Student: The target is a DUF3227 domain-containing protein, or one domain of it, from a Candidatus Bathyarchaeota archaeon. Where is the site?

Tutor: It spans several helices and an adjoining loop. The structures here are computed, and so are the outcomes; no affinity is measured.

Student: The target sequence is: MTETEELFNNILIEAIDEGLLILSESGREVVYFHLHNFYGLKKEDIPKNLVTFLNCIRKIFGSGAFVIEKSIIRTLYKKIGLEFSEKEEYDFIKCLDALKEHFRKGL

The starting antibody Fv is: VH: QVQLVQSGAEVKKPGSSVKVSCKASGYTFTDGSMNWVRQAPGQGLEWMGRVKPEDGETDYAEKFKKRVTITADKSTSTAYMELSSLRSEDTAVYYCARPPGGATYLAYWGQGTLVTVSS VL: EIVLTQSPDFQSVTPKEKVTITCSANSAIYFVYWYQQKPDQSPKLWVHGRGRLDSGVPSRFSGSGSGTDFTLTINSLEAEDAATYYCHHANDIPQTFGGGTKVEIK

In silico complex, binder last:
């Protein structure tokens, strides 16, 4: 793993942490509890296990997961200095992969 | 070679309006927003607002929201800032500025347009 | 609205000495951008949000900070560095600039 990739993953963890705050602090902790206890996934390992994370979120919140996914994407856009559009639909995995590649190329 | 070329200096009376143009070249005009920033003599930089040329959407600083209109004409690759109900404190150099692509840092600046508001 | 407060407003510094400019936000943001402006010129992007220097900016400049406190440093002032420096955020709408810091050679 490159130093640039490690930096992006740390920024992504921060974006997940902040983006989940739309659920409140206690709501966020419930998500992390479920990830750990039912999916074996620790917070620091989320960037390497995005599909598992997404599956967990979608199972917990159903159609409401879209709001959480968008909150995380919005936060990540801001952290890397990109303009975010509230009107667009975002595919969580494709978007994060694209942002990772954009970040690797040196914004 | 991105260039932002603004219209010339203007002298205006209080209560009138001014419309400053900003012609863009050297990039795809619809890539990213066009921002307007002003600077009164001897003062700092003040962000006024922006337009997204692709769809015409705007964001304005609250201070200017009732008096400013920012537009973009895709056919001429030109952005405009119109400020109405001019007052003497609107005397300033008005800049257009933009980021590359979807970024938010203002990498490219026009040469500035002096607007003087006096009786 | 996020207010950026720069300090000092004015700094007269001996050549080759270190210059430190601070930019403080009234609420947490991820980073600021820095611009250099000389008299009768448009501002120039100087430092990007993660401390990356814009093309052509000398390595004696550096940007750092997080949360509410950000710093632009010139580790050995040169005559050509005499200018006014502005911090800027685009974290939220409206975007805002700091009040500026004028640096001159003593």
């Amino acid at each position: 793993m490159t130093e640039t990739e490690e930096l992006f993953n740390n920024i992504l963890i921060e974006a997940i942490d902040e983006g989940l705050l739309i659920l409140s602090e206690s709501g966020r902790e419930v998500v992390y509890f479920h990830l750990h206890n039912f999916y074996g996934l620790k917070k620091e390992d989320i960037p390497k296990n995005l599909v598992t994370f997404l599956n967990c979120i979608r199972k917990i919140f159903g159609s409401g997961a879209f709001v959480i996914e968008k909150s995380i994407i919005r936060t990540l856009y801001k952290k890397i200095g990109l303009e975010f559009s509230e009107k667009e639909e975002y595919d969580f995995i494709k978007c994060l992969d694209a942002l990772k590649e954009h970040f690797r190329k040196g914004l | 070679q991105v260039q932002l070329v603004q219209s010339g200096a203007e002298v205006k009376k209080p209560g009138s309006s001014v419309k400053v143009s900003c012609k863009a070249s050297g990039y795809t005009f619809t890539d990213g927003s066009m921002n307007w920033v002003r600077q009164a003599p001897g003062q700092g930089l003040e962000w006024m607002g922006r337009v997204k040329p692709e769809d015409g959407e705007t964001d304005y600083a609250e201070k200017f929201k009732k008096r400013v209109t920012i537009t973009a004409d895709k056919s001429t690759s030109t952005a405009y800032m119109e400020l109405s109900s001019l007052r003497s404190e609107d005397t300033a150099v008005y800049y257009c500025a933009r980021p590359p692509g979807g970024a938010t840092y203002l990498a490219y600046w026009g040469q500035g347009t002096l607007v003087t508001v006096s009786s | 609205e996020i207010v950026l407060t720069q300090s000092p407003d004015f700094q007269s510094v001996t050549p080759k000495e270190k210059v430190t400019i601070t930019c403080s936000a009234n609420s947490a943001i991820y980073f600021v951008y820095w611009y250099q402006q000389k008299p009768d010129q448009s501002p120039k992007l100087w430092v990007h949000g993660r401390g990356r220097l814009d093309s052509g900016v000398p390595s004696r400049f550096s940007g750092s900070g997080s949360g509410t406190d950000f710093t632009l440093t010139i580790n050995s002032l040169e005559a050509e560095d005499a200018a006014t420096y502005y911090c800027h955020h685009a974290n939220d709408i409206p975007q805002t600039f700091g009040g500026g810091t004028k640096v001159e050679i003593k």

Tutor: Numbering is sequential along each chain. HC and LC mark the binder's heavy and light chains; unmarked residues are the target's.

Student: LC Tyr30 hydrogen-bonds to Glu18 and packs against Lys78 and Lys79, while LC Tyr33 grazes Gly81. Does leucine in place of Tyr30, with arginine in place of Tyr33, damage predicted binding?

Tutor: It does, severely. No reliable pose emerges. Losing tyrosine's hydrogen bond may contribute, but either mutation could be responsible.

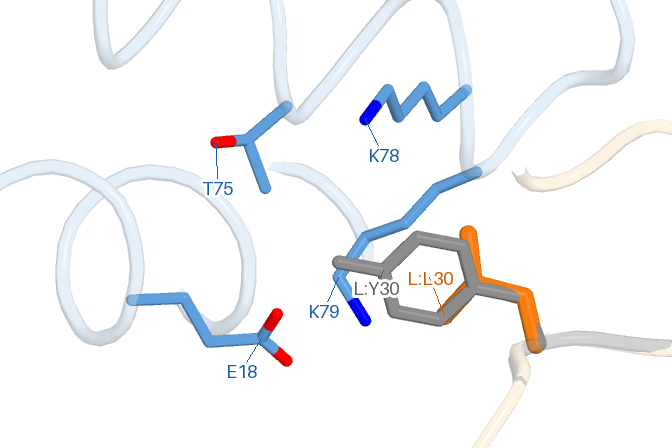
Leucine in place of LC Tyr30, overlaid on the earlier pose near Glu18, Lys78 and Lys79, with the old side chain gray, the new orange and target residues blue. Throughout, dashed lines are the polar contacts of just the one model drawn; the description keeps to bonds found in a majority of the models.

Student: HC Arg50 forms a salt bridge with Glu83. HC Thr104 hydrogen-bonds to Gly81 through both backbone and side chain, and lies against Gly81 through Glu83. With proline and arginine in their respective places, how does the design compare?

Tutor: Predicted binding is far worse, with no trustworthy pose. Proline cannot form that salt bridge, and arginine may crowd the loop.

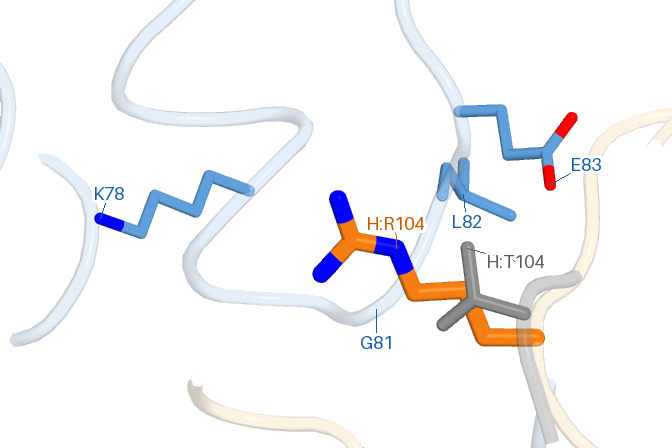
Arginine in place of HC Thr104, near Gly81, Leu82 and Glu83.

Student: Would threonine in place of HC Asp55, which pairs with Lys87, and alanine in place of HC Pro100, which has no steady contact, help or hurt?

Tutor: Help, by prediction, so this becomes the incumbent, our best design so far. Thr55 packs against Lys87, Ala100 makes no lasting contact, and LC Tyr30 gains packing on Glu14. The salt bridge seems dispensable, though the contacts don't clearly explain the gain.

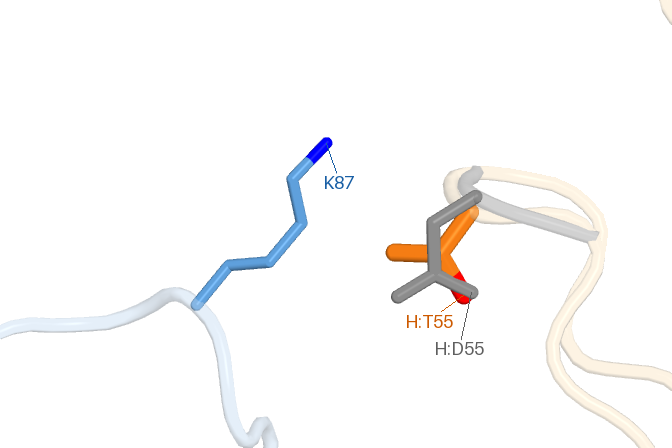
Threonine in place of HC Asp55 beside Lys87, with the old binder overlaid on the new pose.

Student: What is expected from valine in place of LC Tyr33, which brushes Gly81, and isoleucine in place of LC Asn91, which brushes Lys78 and Lys79?

Tutor: Probably much diminished binding. Ile91 packs against both lysines, but Val33 has no steady contact, and LC Arg50 loses a hydrogen bond to Phe103's backbone. Tyrosine's ring may support neighboring loops.

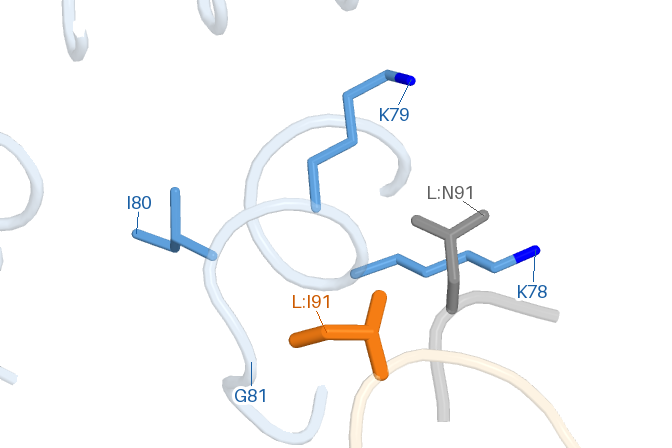
Isoleucine in place of LC Asn91, near Lys78 and Lys79.

Student: Is leucine in place of HC Thr104, the Gly81 partner, with aspartate in place of LC Gly49, which lacks steady contact, an improvement?

Tutor: No, a large predicted step backward. The pose shifts, and Leu104 packs against Leu82 and Glu83 without the Gly81 hydrogen bonds. Asp49 gains no contact. Leucine may fit poorly against that backbone.

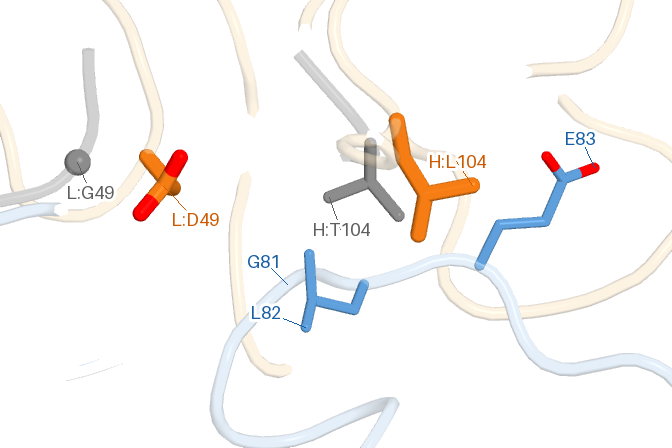
Leucine in place of HC Thr104 and aspartate in place of LC Gly49, with Gly81, Leu82 and Glu83.

Student: HC Gly102 bonds backbone to backbone with Glu83, and LC Arg50 packs against Phe103 and bonds to its backbone. Does aspartate in place of Gly102, with lysine in place of Arg50, damage predicted binding?

Tutor: It does, badly. Those contacts survive and Lys50 adds Gly106, so the contacts don't explain it. Aspartate might be unwelcome near acidic Glu83.

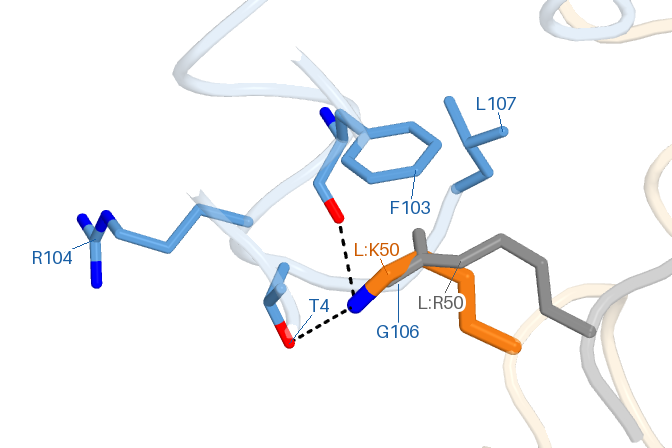
Lysine in place of LC Arg50, near Phe103 and Gly106.

Student: After tryptophan in place of HC Thr55, which rests on Lys87, and arginine in place of LC Asn91, which grazes Lys78 and Lys79, how does the design compare?

Tutor: It is predicted to bind better and becomes the incumbent. Trp55 packs against Lys87. Arg91 forms a salt bridge with Glu18 and packs against Lys79 despite their like charges. The bridge and broader packing could both contribute.

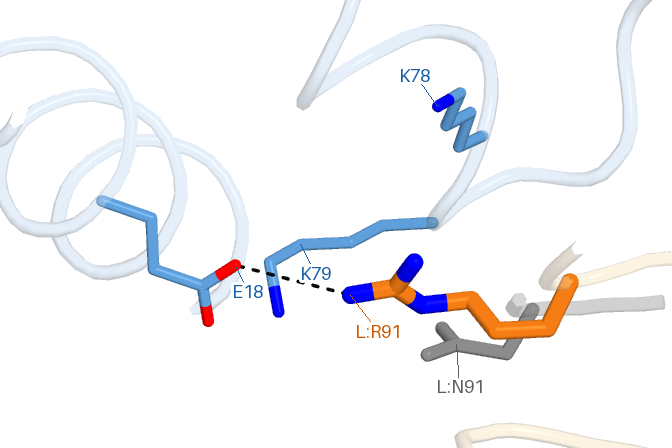
Arginine in place of LC Asn91, with Glu18, Lys78 and Lys79.

Student: Would leucine in place of LC Arg50, the Phe103 partner, and aspartate in place of LC Arg91, the Glu18 partner, help or hurt?

Tutor: Hurt, greatly, in the prediction. Leu50 touches Leu107 instead, and Asp91 makes a backbone hydrogen bond with Lys78. The Glu18 bridge is gone, and aspartate may repel that glutamate.

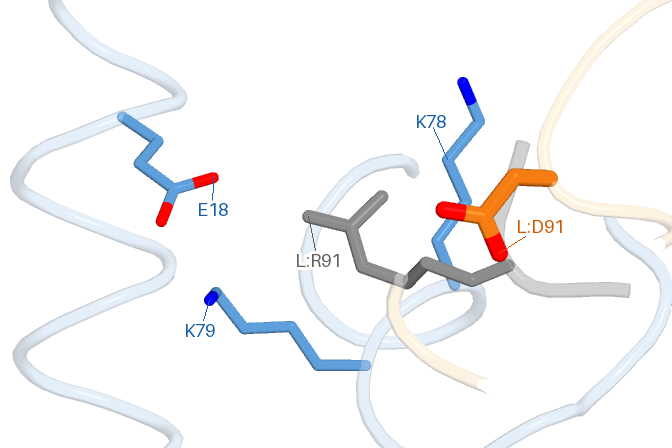
Aspartate in place of LC Arg91, near Glu18, Lys78 and Lys79.

Student: HC Ser33 hydrogen-bonds to Glu83. What is expected from glutamate in its place, again with aspartate in place of Glu18's partner, LC Arg91?

Tutor: Probably far weaker binding; no dependable pose is found. Each mutation puts an acid near a target glutamate, which suggests repulsion.

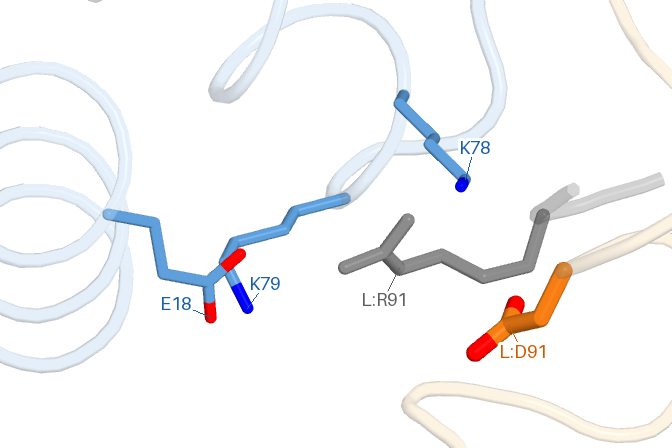
Aspartate in place of LC Arg91, with Glu18, Lys78 and Lys79.

Student: LC Phe31 packs against Ile80 and Gly81. Is methionine in its place, with alanine in place of LC Arg50 at Phe103, an improvement?

Tutor: No, predicted binding falls sharply. Met31 keeps only Ile80, and Ala50 has no steady contact. Thinner coverage of this largely nonpolar patch is a plausible cause.

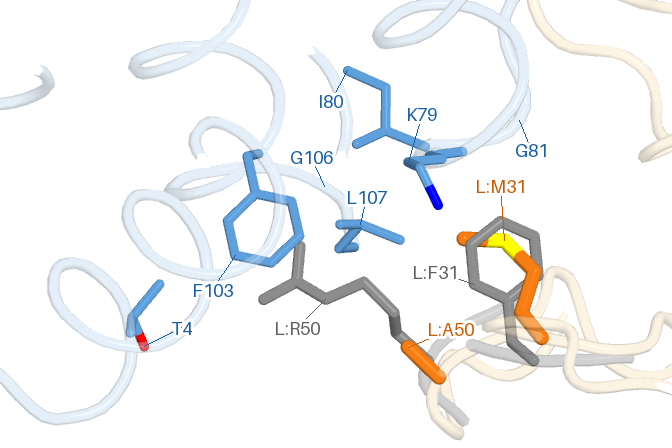
Methionine in place of LC Phe31 and alanine in place of LC Arg50, near Ile80, Gly81 and Phe103.

Student: HC Ala103 only skims Gly81 through Glu83. Does valine in its place, with lysine in place of LC Arg50 at Phe103, damage predicted binding?

Tutor: It does, heavily. Val103 packs against Leu82, while Lys50 leaves Phe103 for Gly106 and Leu107. Both lysine designs fare poorly, hinting that arginine's flat guanidinium matters beyond its charge, though neither isolates it.

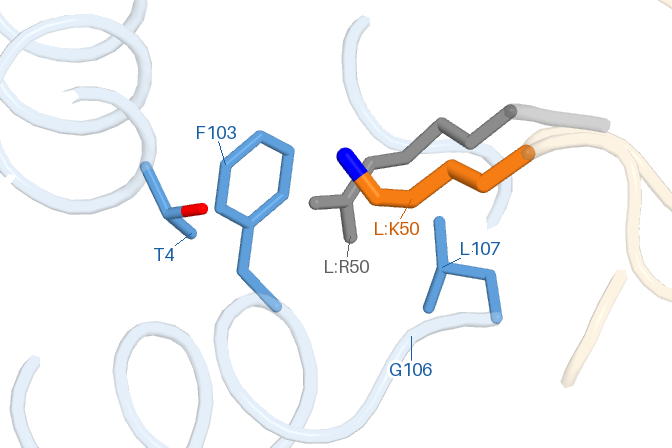
Lysine in place of LC Arg50, with Phe103, Gly106 and Leu107.

Student: With valine in place of HC Thr104, bonded to Gly81, and asparagine in place of LC Arg91, bridged to Glu18, how does the design compare?

Tutor: Predicted binding is worse. Valine keeps the packing and backbone bond but lacks threonine's hydroxyl, and Asn91 merely grazes Lys78. Either lost polar contact could account for the decline.

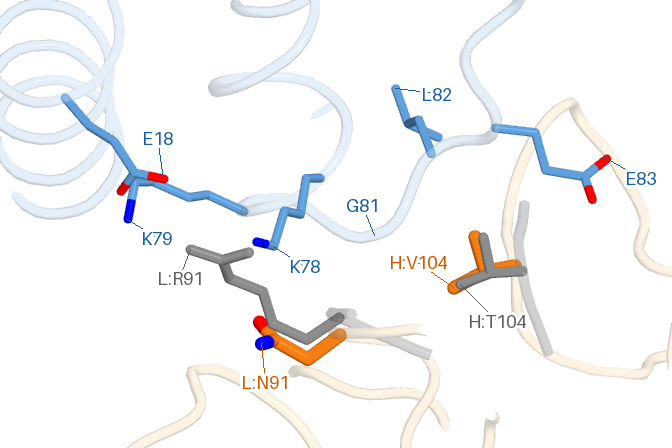
Valine in place of HC Thr104 and asparagine in place of LC Arg91, near Gly81 and Glu18.

Student: HC Glu54 has no steady contact. LC Tyr30 now packs against Leu7, Ile11, Glu14 and Lys79, hydrogen-bonding to Glu14. Would lysine in place of Glu54 and histidine in place of Tyr30 help or hurt?

Tutor: Help, as modelled, making this the incumbent. Lys54 forms a salt bridge with Glu88, which HC Trp55 now hydrogen-bonds to. His30 retains Ile11, Lys79 and the Glu14 bond. Better charge matching may explain it, though the mutations aren't separated.

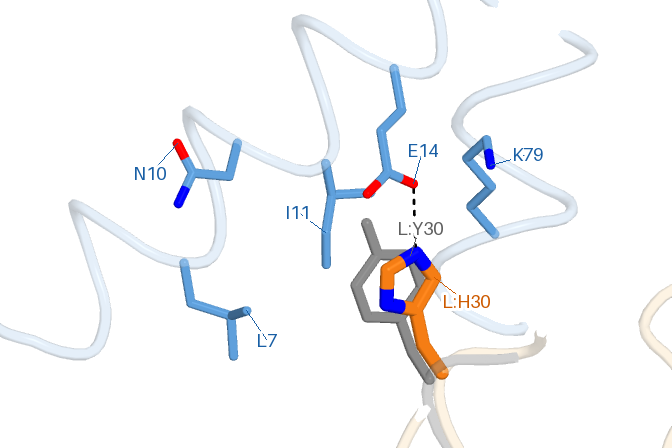
Histidine in place of LC Tyr30, near Ile11, Glu14 and Lys79.

Student: HC Ser33 and HC Gly102 both hydrogen-bond to Glu83. What is expected from arginine in place of Ser33 and tyrosine in place of Gly102?

Tutor: Probably much weaker binding. Tyr102 keeps its backbone bond, and Arg33 bridges to Glu83 and bonds to Phe84's backbone. However, HC Arg50 and HC Lys52 lose those same interactions, so the bulky newcomer may simply displace existing partners.

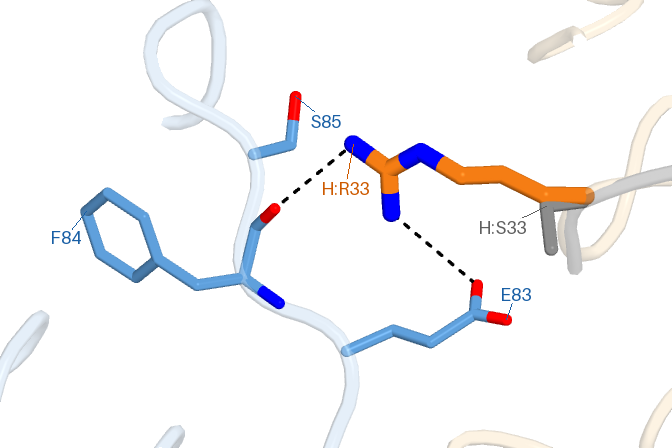
Arginine in place of HC Ser33, with Glu83, Phe84 and Ser85.

Student: Is aspartate in place of HC Trp55, which contacts Lys87 and Glu88, with tyrosine in place of HC Ala103, which skims the loop, an improvement?

Tutor: No, a predicted step backward. Tyr103 packs against Leu82 and Leu107 and bonds to the target's His102. Asp55 keeps Lys87, but the Glu88 bond and HC Lys54's bridge disappear, perhaps because aspartate repels Glu88.

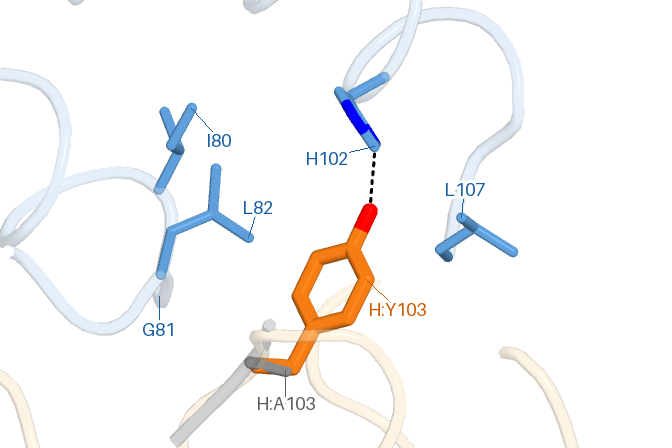
Tyrosine in place of HC Ala103, near Leu82, His102 and Leu107.

Student: Does tyrosine in place of HC Thr104 at Gly81, with aspartate in place of LC Arg91 at Glu18, damage predicted binding?

Tutor: It does, greatly. Tyr104 packs along the loop without the Gly81 hydrogen bonds, and Asp91 trades the salt bridge for a backbone bond with Lys78. Packing apparently cannot make up for these losses.

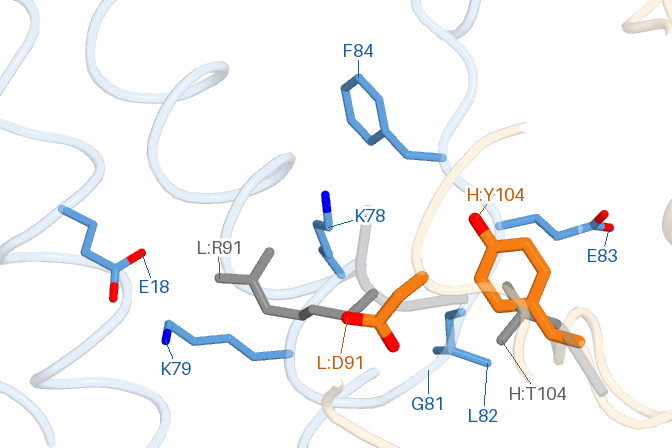
Tyrosine in place of HC Thr104 and aspartate in place of LC Arg91, near Gly81 and Glu18.

Student: Which design is best overall?

Tutor: The one carrying HC Lys54, Trp55 and Ala100 with LC His30 and Arg91. It has a confidently modelled interface and is predicted to bind far better than the start.

Its sequence is: VH: QVQLVQSGAEVKKPGSSVKVSCKASGYTFTDGSMNWVRQAPGQGLEWMGRVKPKWGETDYAEKFKKRVTITADKSTSTAYMELSSLRSEDTAVYYCARPAGGATYLAYWGQGTLVTVSS VL: EIVLTQSPDFQSVTPKEKVTITCSANSAIHFVYWYQQKPDQSPKLWVHGRGRLDSGVPSRFSGSGSGTDFTLTINSLEAEDAATYYCHHARDIPQTFGGGTKVEIK

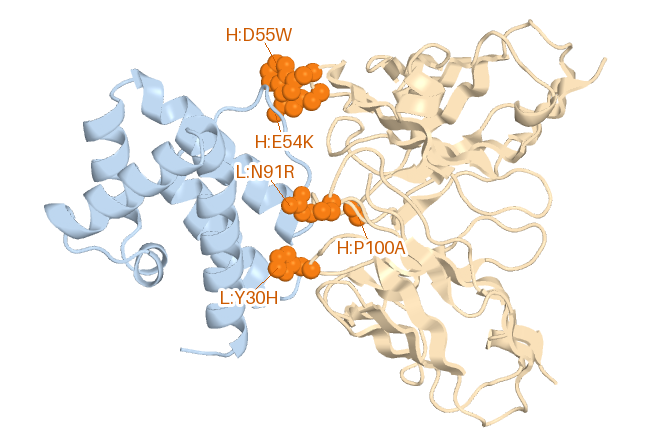
The final complex, with the target pale blue, the binder pale orange and side chains differing from the start as orange spheres.

Student: So what does this target want?

Tutor: The predictions favor close hydrogen bonding along its loop: a small hydroxyl-bearing residue at HC Thr104 for Gly81, and compact HC Ser33 and Gly102 with positive HC Arg50 around Glu83. Further along, HC Lys52 and Glu57 supply polar contacts, while positive HC Lys54 and aromatic HC Trp55 suit the Lys87 and Glu88 end.

On the helices, they favor a polar ring at LC His30 for Glu14, a long positive side chain at LC Arg91 for Glu18, aromatic LC Phe31 against Ile80, and LC Arg50 against Phe103. They disfavor acids facing the target's glutamates, bulk crowding Gly81 or Glu83, and replacing LC Arg50 or Tyr33. Since the mutations come in pairs, each single-position preference remains an inference.